The binder covers a mixed surface on an Asgard-group flavodoxin: a helix with exposed aromatic and aliphatic side chains, flanked by loops bearing both hydrophobic and charged residues. It is a minibinder of 67 residues that reaches this surface with three helices.

Target sequence: MLKKLVIYYTFEGDTKFIGDAIAETIDADILELELVKDDIGKDYVKHFLGERQVLMKTKPLLKPFNKDITSYDLLVIGTPVWSGTYAPALRTFFSETKITGKKIALFYCFTVKPGRISKRLRKALKGNKIIAEIGFKDPLKHDKEKDRQKAQNWAKENLAKLD

Starting binder: MSAKERVIAKFYPGFGDEAFEVKEEFLKILSEIKSDEAFEEIYDNLRNAENAEEGRKIAEEIRKKYQ

Backbone model:
């Protein structure tokens, strides 16, 4: 039995919705990355309004977690797509956690386009085997049950078979 | 965050650099909106845009609906 962990950051719940469905399907543990101070959305707003010339909190502090990432055989990593890349919470996570030699699956949630998310995640996770990836467009607001089933089917076909 | 700010926090990360190409017109549209219901409708409908210009048009149409 492979030991499985689903890791994600979520802003408005889309990524949590998908990540929880995947974890249930493959009987995985969950690690939700949470920011110590969750004002990243306001940083984006201020930057767009010209009230701030550079996005702040490019590596925001994460609340501590006690899971030993190295003890898992499969890591399923999820993020919203922000400006074509993964959320800043994952930037902190990758900088503080060395992940090598693992089987990794990726999922991401976007409003309109995935952008360069696949390339960005693969670069951050160099030294691992990316075995599957999947994207979801606005799943909480766009046919929620269909996207739940899509996530469940994908997890069964690509992740559960590793046992 | 306010309803207006939630729209911006979806629009800007969703479209990235494209959002800046229509920034001034988009912000002008939002400044003329007085109801949270209009902002929420814009928020819900941004997924229907294929690019930032379509997002701006959605915001404009919804602004007119609530005038």
């Amino acid at each position: 039995m492979l030991k499985k962990l689903v890791i994600y950051y979520t802003f408005e719940g889309d990524t949590k919705f998908i990540g929880d469905a995947i974890a249930e399907t493959i009987d995985a543990d969950i690690l939700e990355l949470e920011l110590v101070k969750d004002d990243i959305g306001k940083d984006y707003v201020k930057h767009f309004l010209g009230e701030r010339q550079v996005l702040m909190k490019t590596k925001p502090l994460l609340k501590p977690f006690n899971k030993d990432i190295t003890s898992y055989d499969l890591l399923v990593i999820g993020t919203p797509v922000w400006s074509g890349t993964y959320a800043p919470a994952l930037r902190t996570f990758f900088s503080e956690t060395k992940i090598t030699g693992k089987k990794i699956a990726l999922f991401y949630c976007f409003t309109v386009k995935p952008g360069r998310i696949s390339k960005r995640l693969r670069k951050a996770l160099k030294g691992n085997k990316i075995i599957a990836e999947i994207g979801f467009k606005d799943p909480l607001k766009h046919d929620k049950e269909k996207d739940r089933q899509k996530a469940q089917n994908w997890a069964k076909e690509n992740l559960a078979k590793l046992d | 965050m306010s309803a207006k700010e939630r729209v911006i926090a979806k629009f800007y990360p969703g479209f990235g650099d494209e959002a800046f190409e229509v920034k001034e017109e988009f912000l002008k549209i939002l400044s003329e909106i007085k109801s949270d219901e209009a902002f929420e409708e814009i928020y819900d409908n941004l997924r229907n845009a294929e690019n930032a210009e379509e997002g701006r048009k959605i915001a404009e149409e919804i602004r007119k609906k609530y005038q």

All structures and outcomes here are computed by a model, so they are plausible predictions that no measurement has confirmed. Each trial is compared with the baseline, the best design up to that point.

## Trial 1: Y43K

With Y43K, predicted affinity decreases sharply. The tyrosine, on binder helix 3, lies against target E12 and hydrogen-bonds to it. Lysine could in principle pair with that acid, but the variant cannot be placed reliably, suggesting that charge is no substitute for a rigidly held hydroxyl.

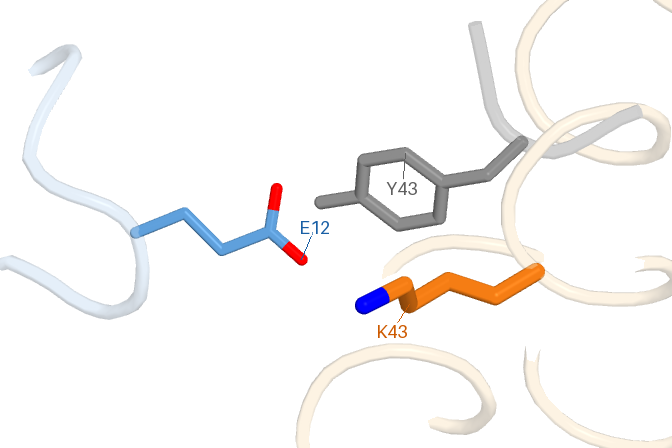
Y43K beside target E12, with the old side chain gray, the new one orange and target residues blue. In every panel, a dashed line is a polar contact in that particular model; the text follows the consensus of the predictions, so the two can differ.

## Trial 2: R47I+E50R

R47I+E50R is inferior by the score. On helix 3, isoleucine keeps the backbone hydrogen bond to target K137 but loses arginine's salt bridge to D138 and contact with K141. The binder's loop residue 50 stays peripheral. The lost bridge is a plausible cost, though the edits are not separated.

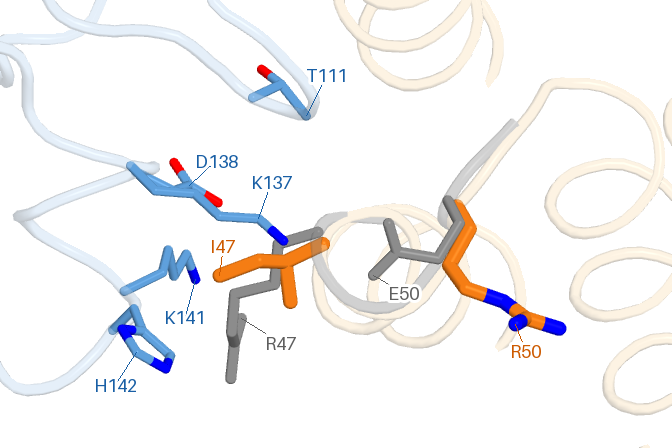
R47I+E50R with target T111, K137, D138, K141 and H142.

## Trial 3: K23L

The calculation strongly disfavors K23L. This helix 2 lysine rests against target F48 and hydrogen-bonds to its backbone. Leucine has no side-chain donor, which may be why no dependable binding mode emerges.

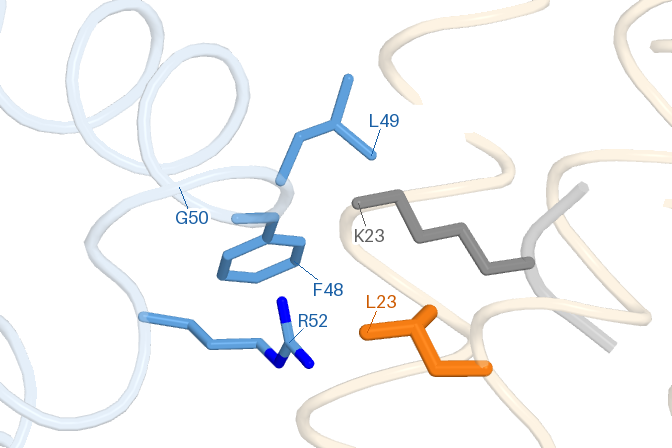
K23L near target F48, L49, G50 and R52.

## Trial 4: K23M

K23M is expected to be a much weaker binder. Methionine better mimics lysine's long, flexible stem, yet the placement is again uncertain. Both replacements point to the amine, and its bond to target F48, as the missing ingredient.

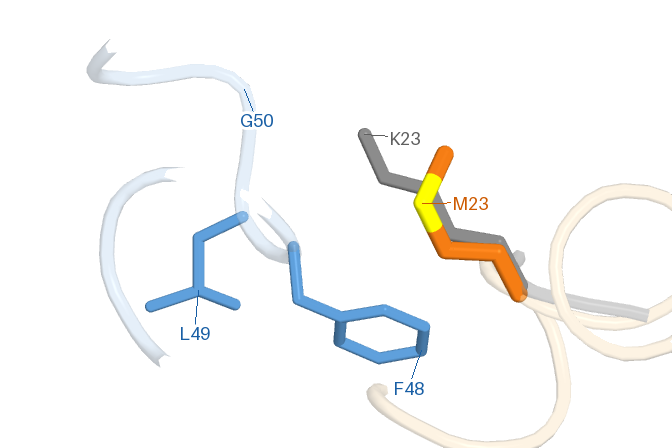
K23M near target F48, L49 and G50.

## Trial 5: E18R+A49V

E18R+A49V is far inferior by the score. Binder E18, on helix 2, forms a salt bridge with target K113, while the loop alanine only grazes target V112. Charge repulsion is a reasonable suspect, but two edits and an unreliable pose leave the cause open.

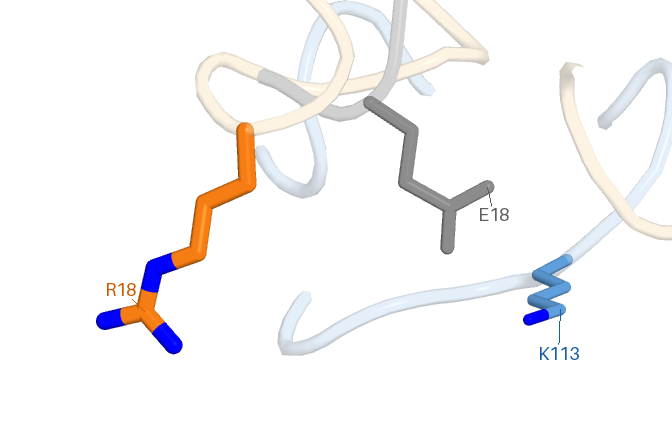
E18R, overlaid on the earlier pose, with target K113.

## Trial 6: Y12K+R47Y

Predicted affinity decreases steeply with Y12K+R47Y. The helix 1 tyrosine nestles among target Y44, H47 and F48, hydrogen-bonding to H47, and the arginine pairs with target D138. Disturbing both patches may explain why the model finds no convincing arrangement.

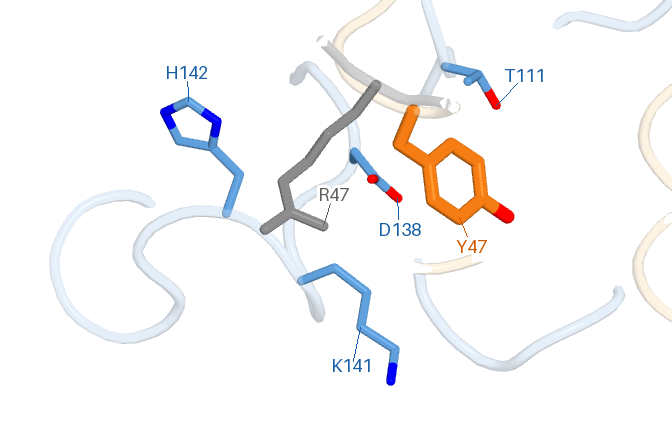
R47Y, overlaid on the earlier pose, with target T111, D138, K141 and H142.

## Trial 7: L46F+E50S

L46F+E50S is favored by the calculation, and both edits enter the baseline. Before and after, position 46 on helix 3 only brushes target T111 and V112, and position 50 skims target K113. The contacts do not explain the gain, and neither edit can be credited alone.

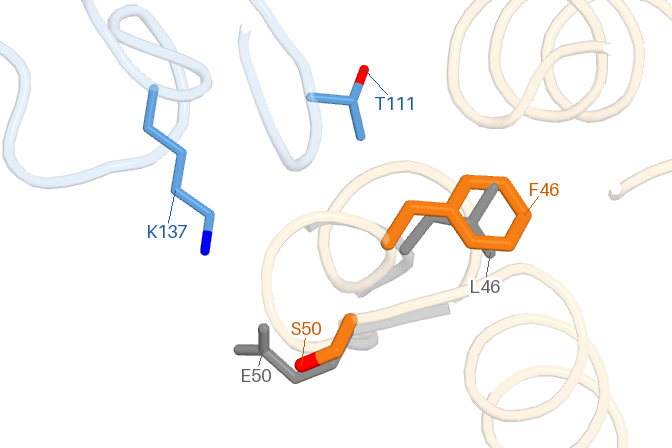
L46F+E50S with target T111 and K137.

## Trial 8: I8A+Y43F

I8A+Y43F is strongly disfavored by the calculation. Alanine removes the helix 1 bulk that covers target V45 and F48, while phenylalanine lacks the hydroxyl that bonds to target E12. Either loss could underlie the variant's uncertain placement.

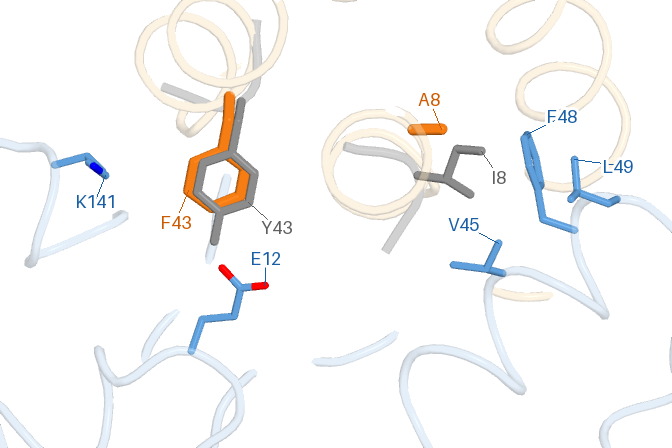
I8A+Y43F, overlaid on the earlier pose, with target E12, V45, F48, L49 and K141.

## Trial 9: Y12V

Y12V is far inferior to this baseline by the score. Valine still reaches target Y44 and F48 but loses both packing and hydrogen bonding with H47. Binder A19 also loses target F48, and binder K23 loses target L49, so here the smaller residue seems to loosen the hold on the target helix.

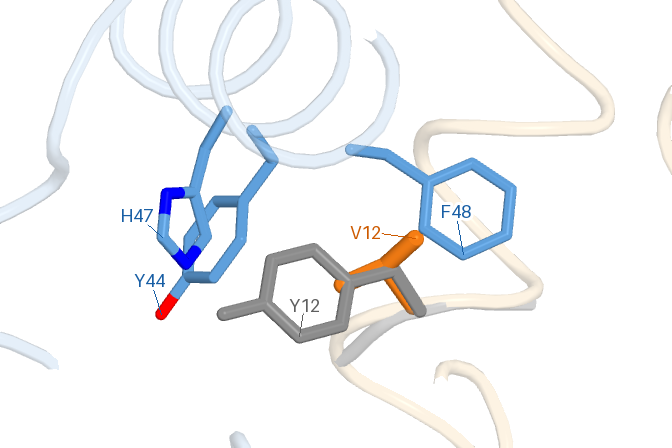
Y12V among target Y44, H47 and F48.

## Trial 10: F20W+K23A

F20W+K23A brings a large decrease in predicted affinity. Both original helix 2 residues touch target F48, and the variant has no trustworthy pose. Losing the lysine's hydrogen bond fits trials 3 and 4, though the bulkier tryptophan may contribute.

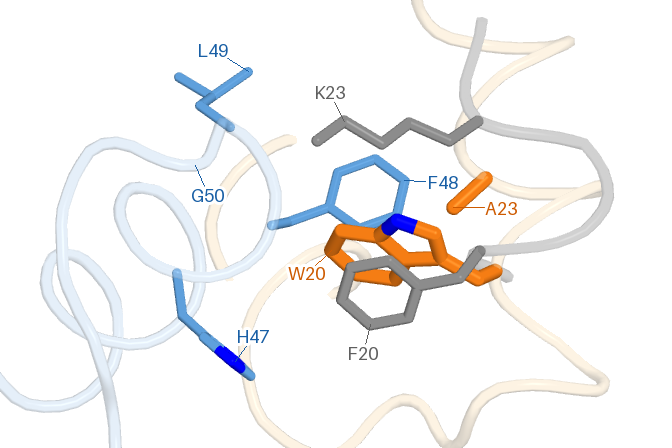
F20W+K23A, overlaid on the earlier pose, with target H47, F48, L49 and G50.

## Trial 11: F46Y+R47N

F46Y+R47N is expected to bind much more weakly. The tyrosine makes no persistent target contact, while the asparagine hydrogen-bonds to target D138 and keeps the backbone bond to K137. Elsewhere, binder R6 loses its salt bridge to target E12, and contacts with target L49 and K141 lapse. These losses may outweigh a regained bridge from binder E18 to target K113.

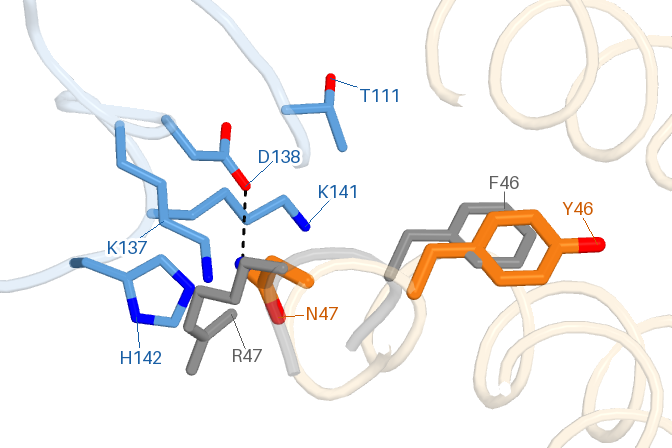
F46Y+R47N with target T111, K137, D138, K141 and H142.

## Trial 12: P13M

With P13M, predicted affinity increases greatly, and the edit joins the baseline. Like proline, this helix 1 methionine contacts target Y44 and W82 and shares a backbone hydrogen bond with S83, but it also reaches target F11. Its flexible side chain probably fills this aromatic pocket better. Binder Y12 gains a backbone bond to target S83, while binder K10 trades its bridge with target D138 for a hydrogen bond to T111.

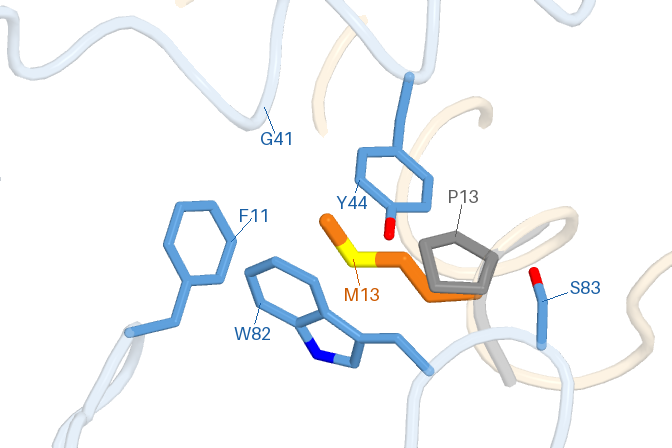
P13M among target F11, G41, Y44, W82 and S83.

## Trial 13: Y12V

Y12V, now alongside M13, leaves predicted affinity about unchanged and is not kept. Valine gives up target Y44 and H47 but retains F48 and the backbone bond to S83, and binder F26 replaces A19 as a contact for target F48. The contrast with trial 9 suggests that the methionine makes the interface less reliant on the tyrosine.

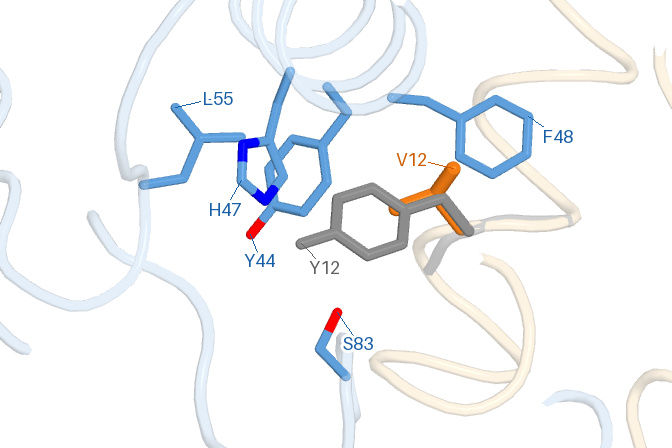
Y12V with target Y44, H47, F48, L55 and S83.

## Trial 14: K10Q+R47E

The calculation disfavors K10Q+R47E. On helix 1, glutamine preserves the hydrogen bond to target T111 but not the packing. Glutamate puts a negative charge beside target D138, where arginine made a salt bridge. That repulsion is a likely cost, although it is not tested alone.

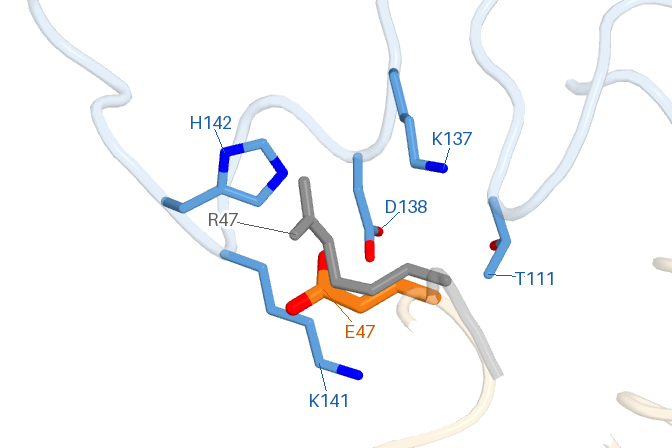
R47E with target T111, K137, D138, K141 and H142.

## Trial 15: E40D

E40D is roughly equivalent by the score, and the baseline stands. Neither acid at this helix 3 position consistently touches the target, so shortening it presumably changes little.

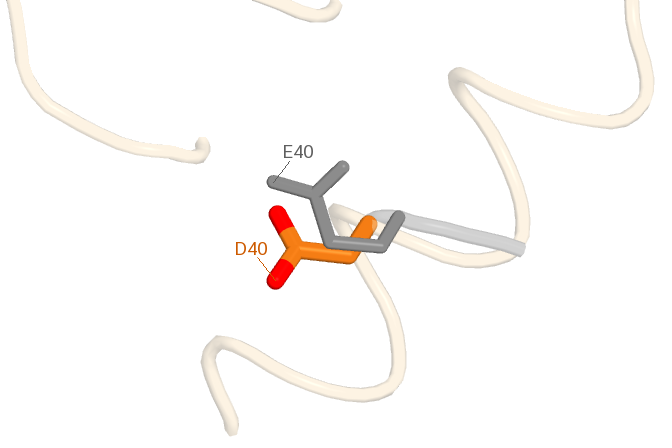
E40D, with no target residue close enough to draw.

## Trial 16: Y12P+F20L

A much weaker binder is expected from Y12P+F20L. Proline loses target H47, leucine still meets target F48, and binder K10 exchanges its bond to target T111 for a bridge to E12. Since this baseline tolerates valine at position 12, proline's backbone constraints or the loss of the F20 ring are likelier causes than the missing tyrosine.

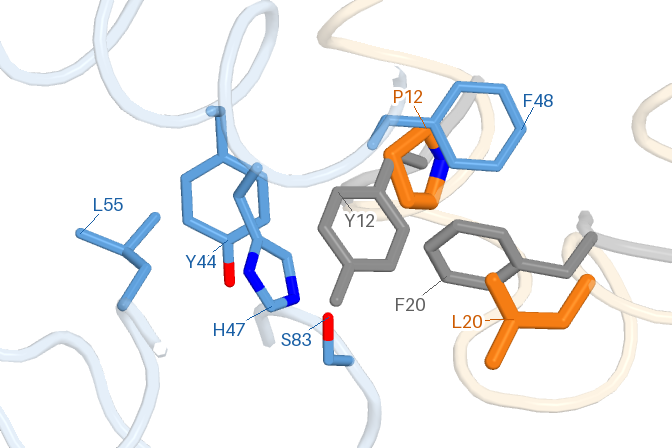
Y12P+F20L with target Y44, H47, F48, L55 and S83.

## Trial 17: K23V+R47F

By the score, K23V+R47F is far inferior. Valine touches target F48 but loses the bond to its backbone and the contact with L49. Phenylalanine lies against target D138 and H142 without arginine's salt bridge or side-chain hydrogen bond. Nonpolar contact apparently cannot replace these polar links, though each edit's share is unknown.

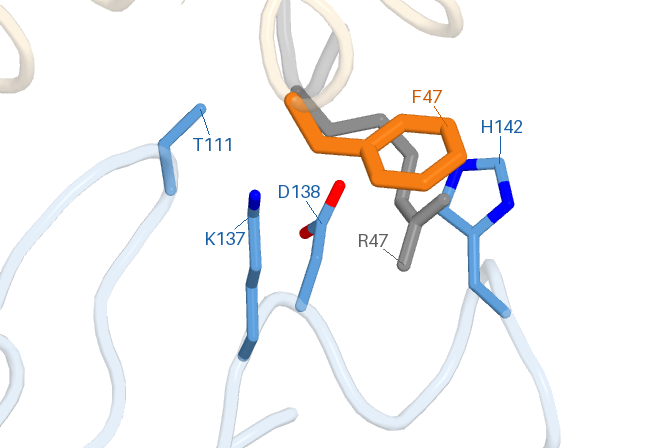
R47F with target T111, K137, D138 and H142.

## Trial 18: A19G

The calculation is essentially indifferent to A19G, so alanine stays. Without its methyl group, this helix 2 position only grazes target F48, suggesting that the original contact contributes little.

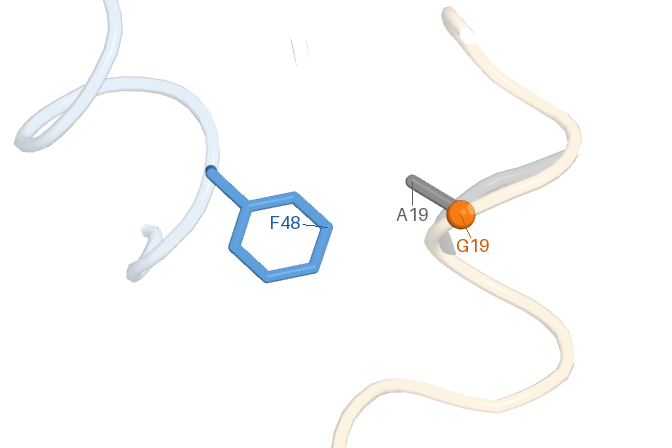
A19G beside target F48.

## Trial 19: F15D+L27V

F15D+L27V greatly decreases predicted affinity. On helix 1, aspartate swaps hydrophobic contact with target V112 for a salt bridge to K113. On helix 2, valine scarcely reaches target F48 and L49, which leucine covered. Binder M13 also loses target F11, and the new bridge seems unable to repay the lost packing.

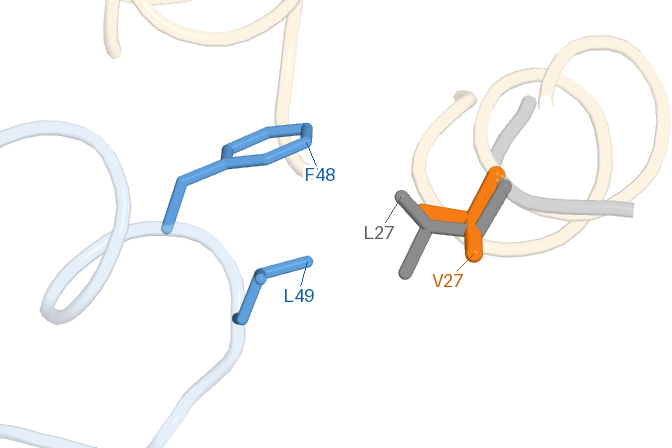
L27V beside target F48 and L49.

## What this target wants

The best design carries P13M+L46F+E50S. It is far superior to the start by the score, and its interface is predicted with confidence.

Final binder: MSAKERVIAKFYMGFGDEAFEVKEEFLKILSEIKSDEAFEEIYDNFRNASNAEEGRKIAEEIRKKYQ

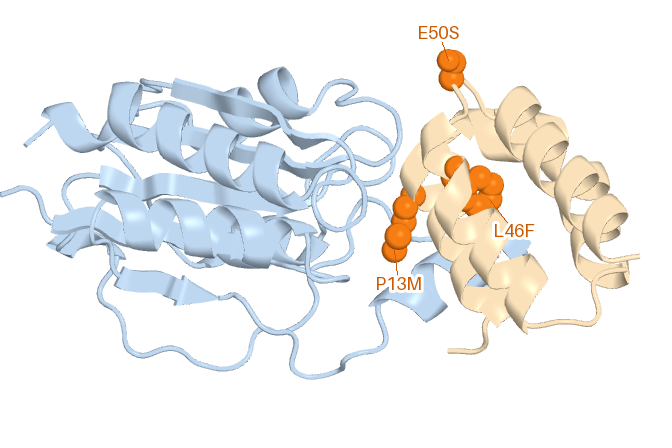
The final complex, with the target pale blue, the binder pale orange and side chains that differ from the start as orange spheres.

The predictions favor hydrophobic cover around target F48, supplied by binder I8, F11, Y12, F20 and L27, with binder F15 against target V112. The clearest gain comes from methionine at binder position 13, reaching among target F11, Y44 and W82. With it present, position 12 tolerates valine and position 19 tolerates glycine.

Around this core, the model prefers specific polar partners: binder K23 for the backbone of target F48, binder Y43 for target E12, and binder R47 for target D138 and H142. Single edits support the first two, whereas R47 is changed only in pairs.

The calculations argue against nonpolar residues at binder position 23 and lysine at 43. Less directly, paired edits warn against placing like charges near target D138 or K113, putting proline at binder position 12, and trimming the larger hydrophobic side chains, even when a new salt bridge comes in return.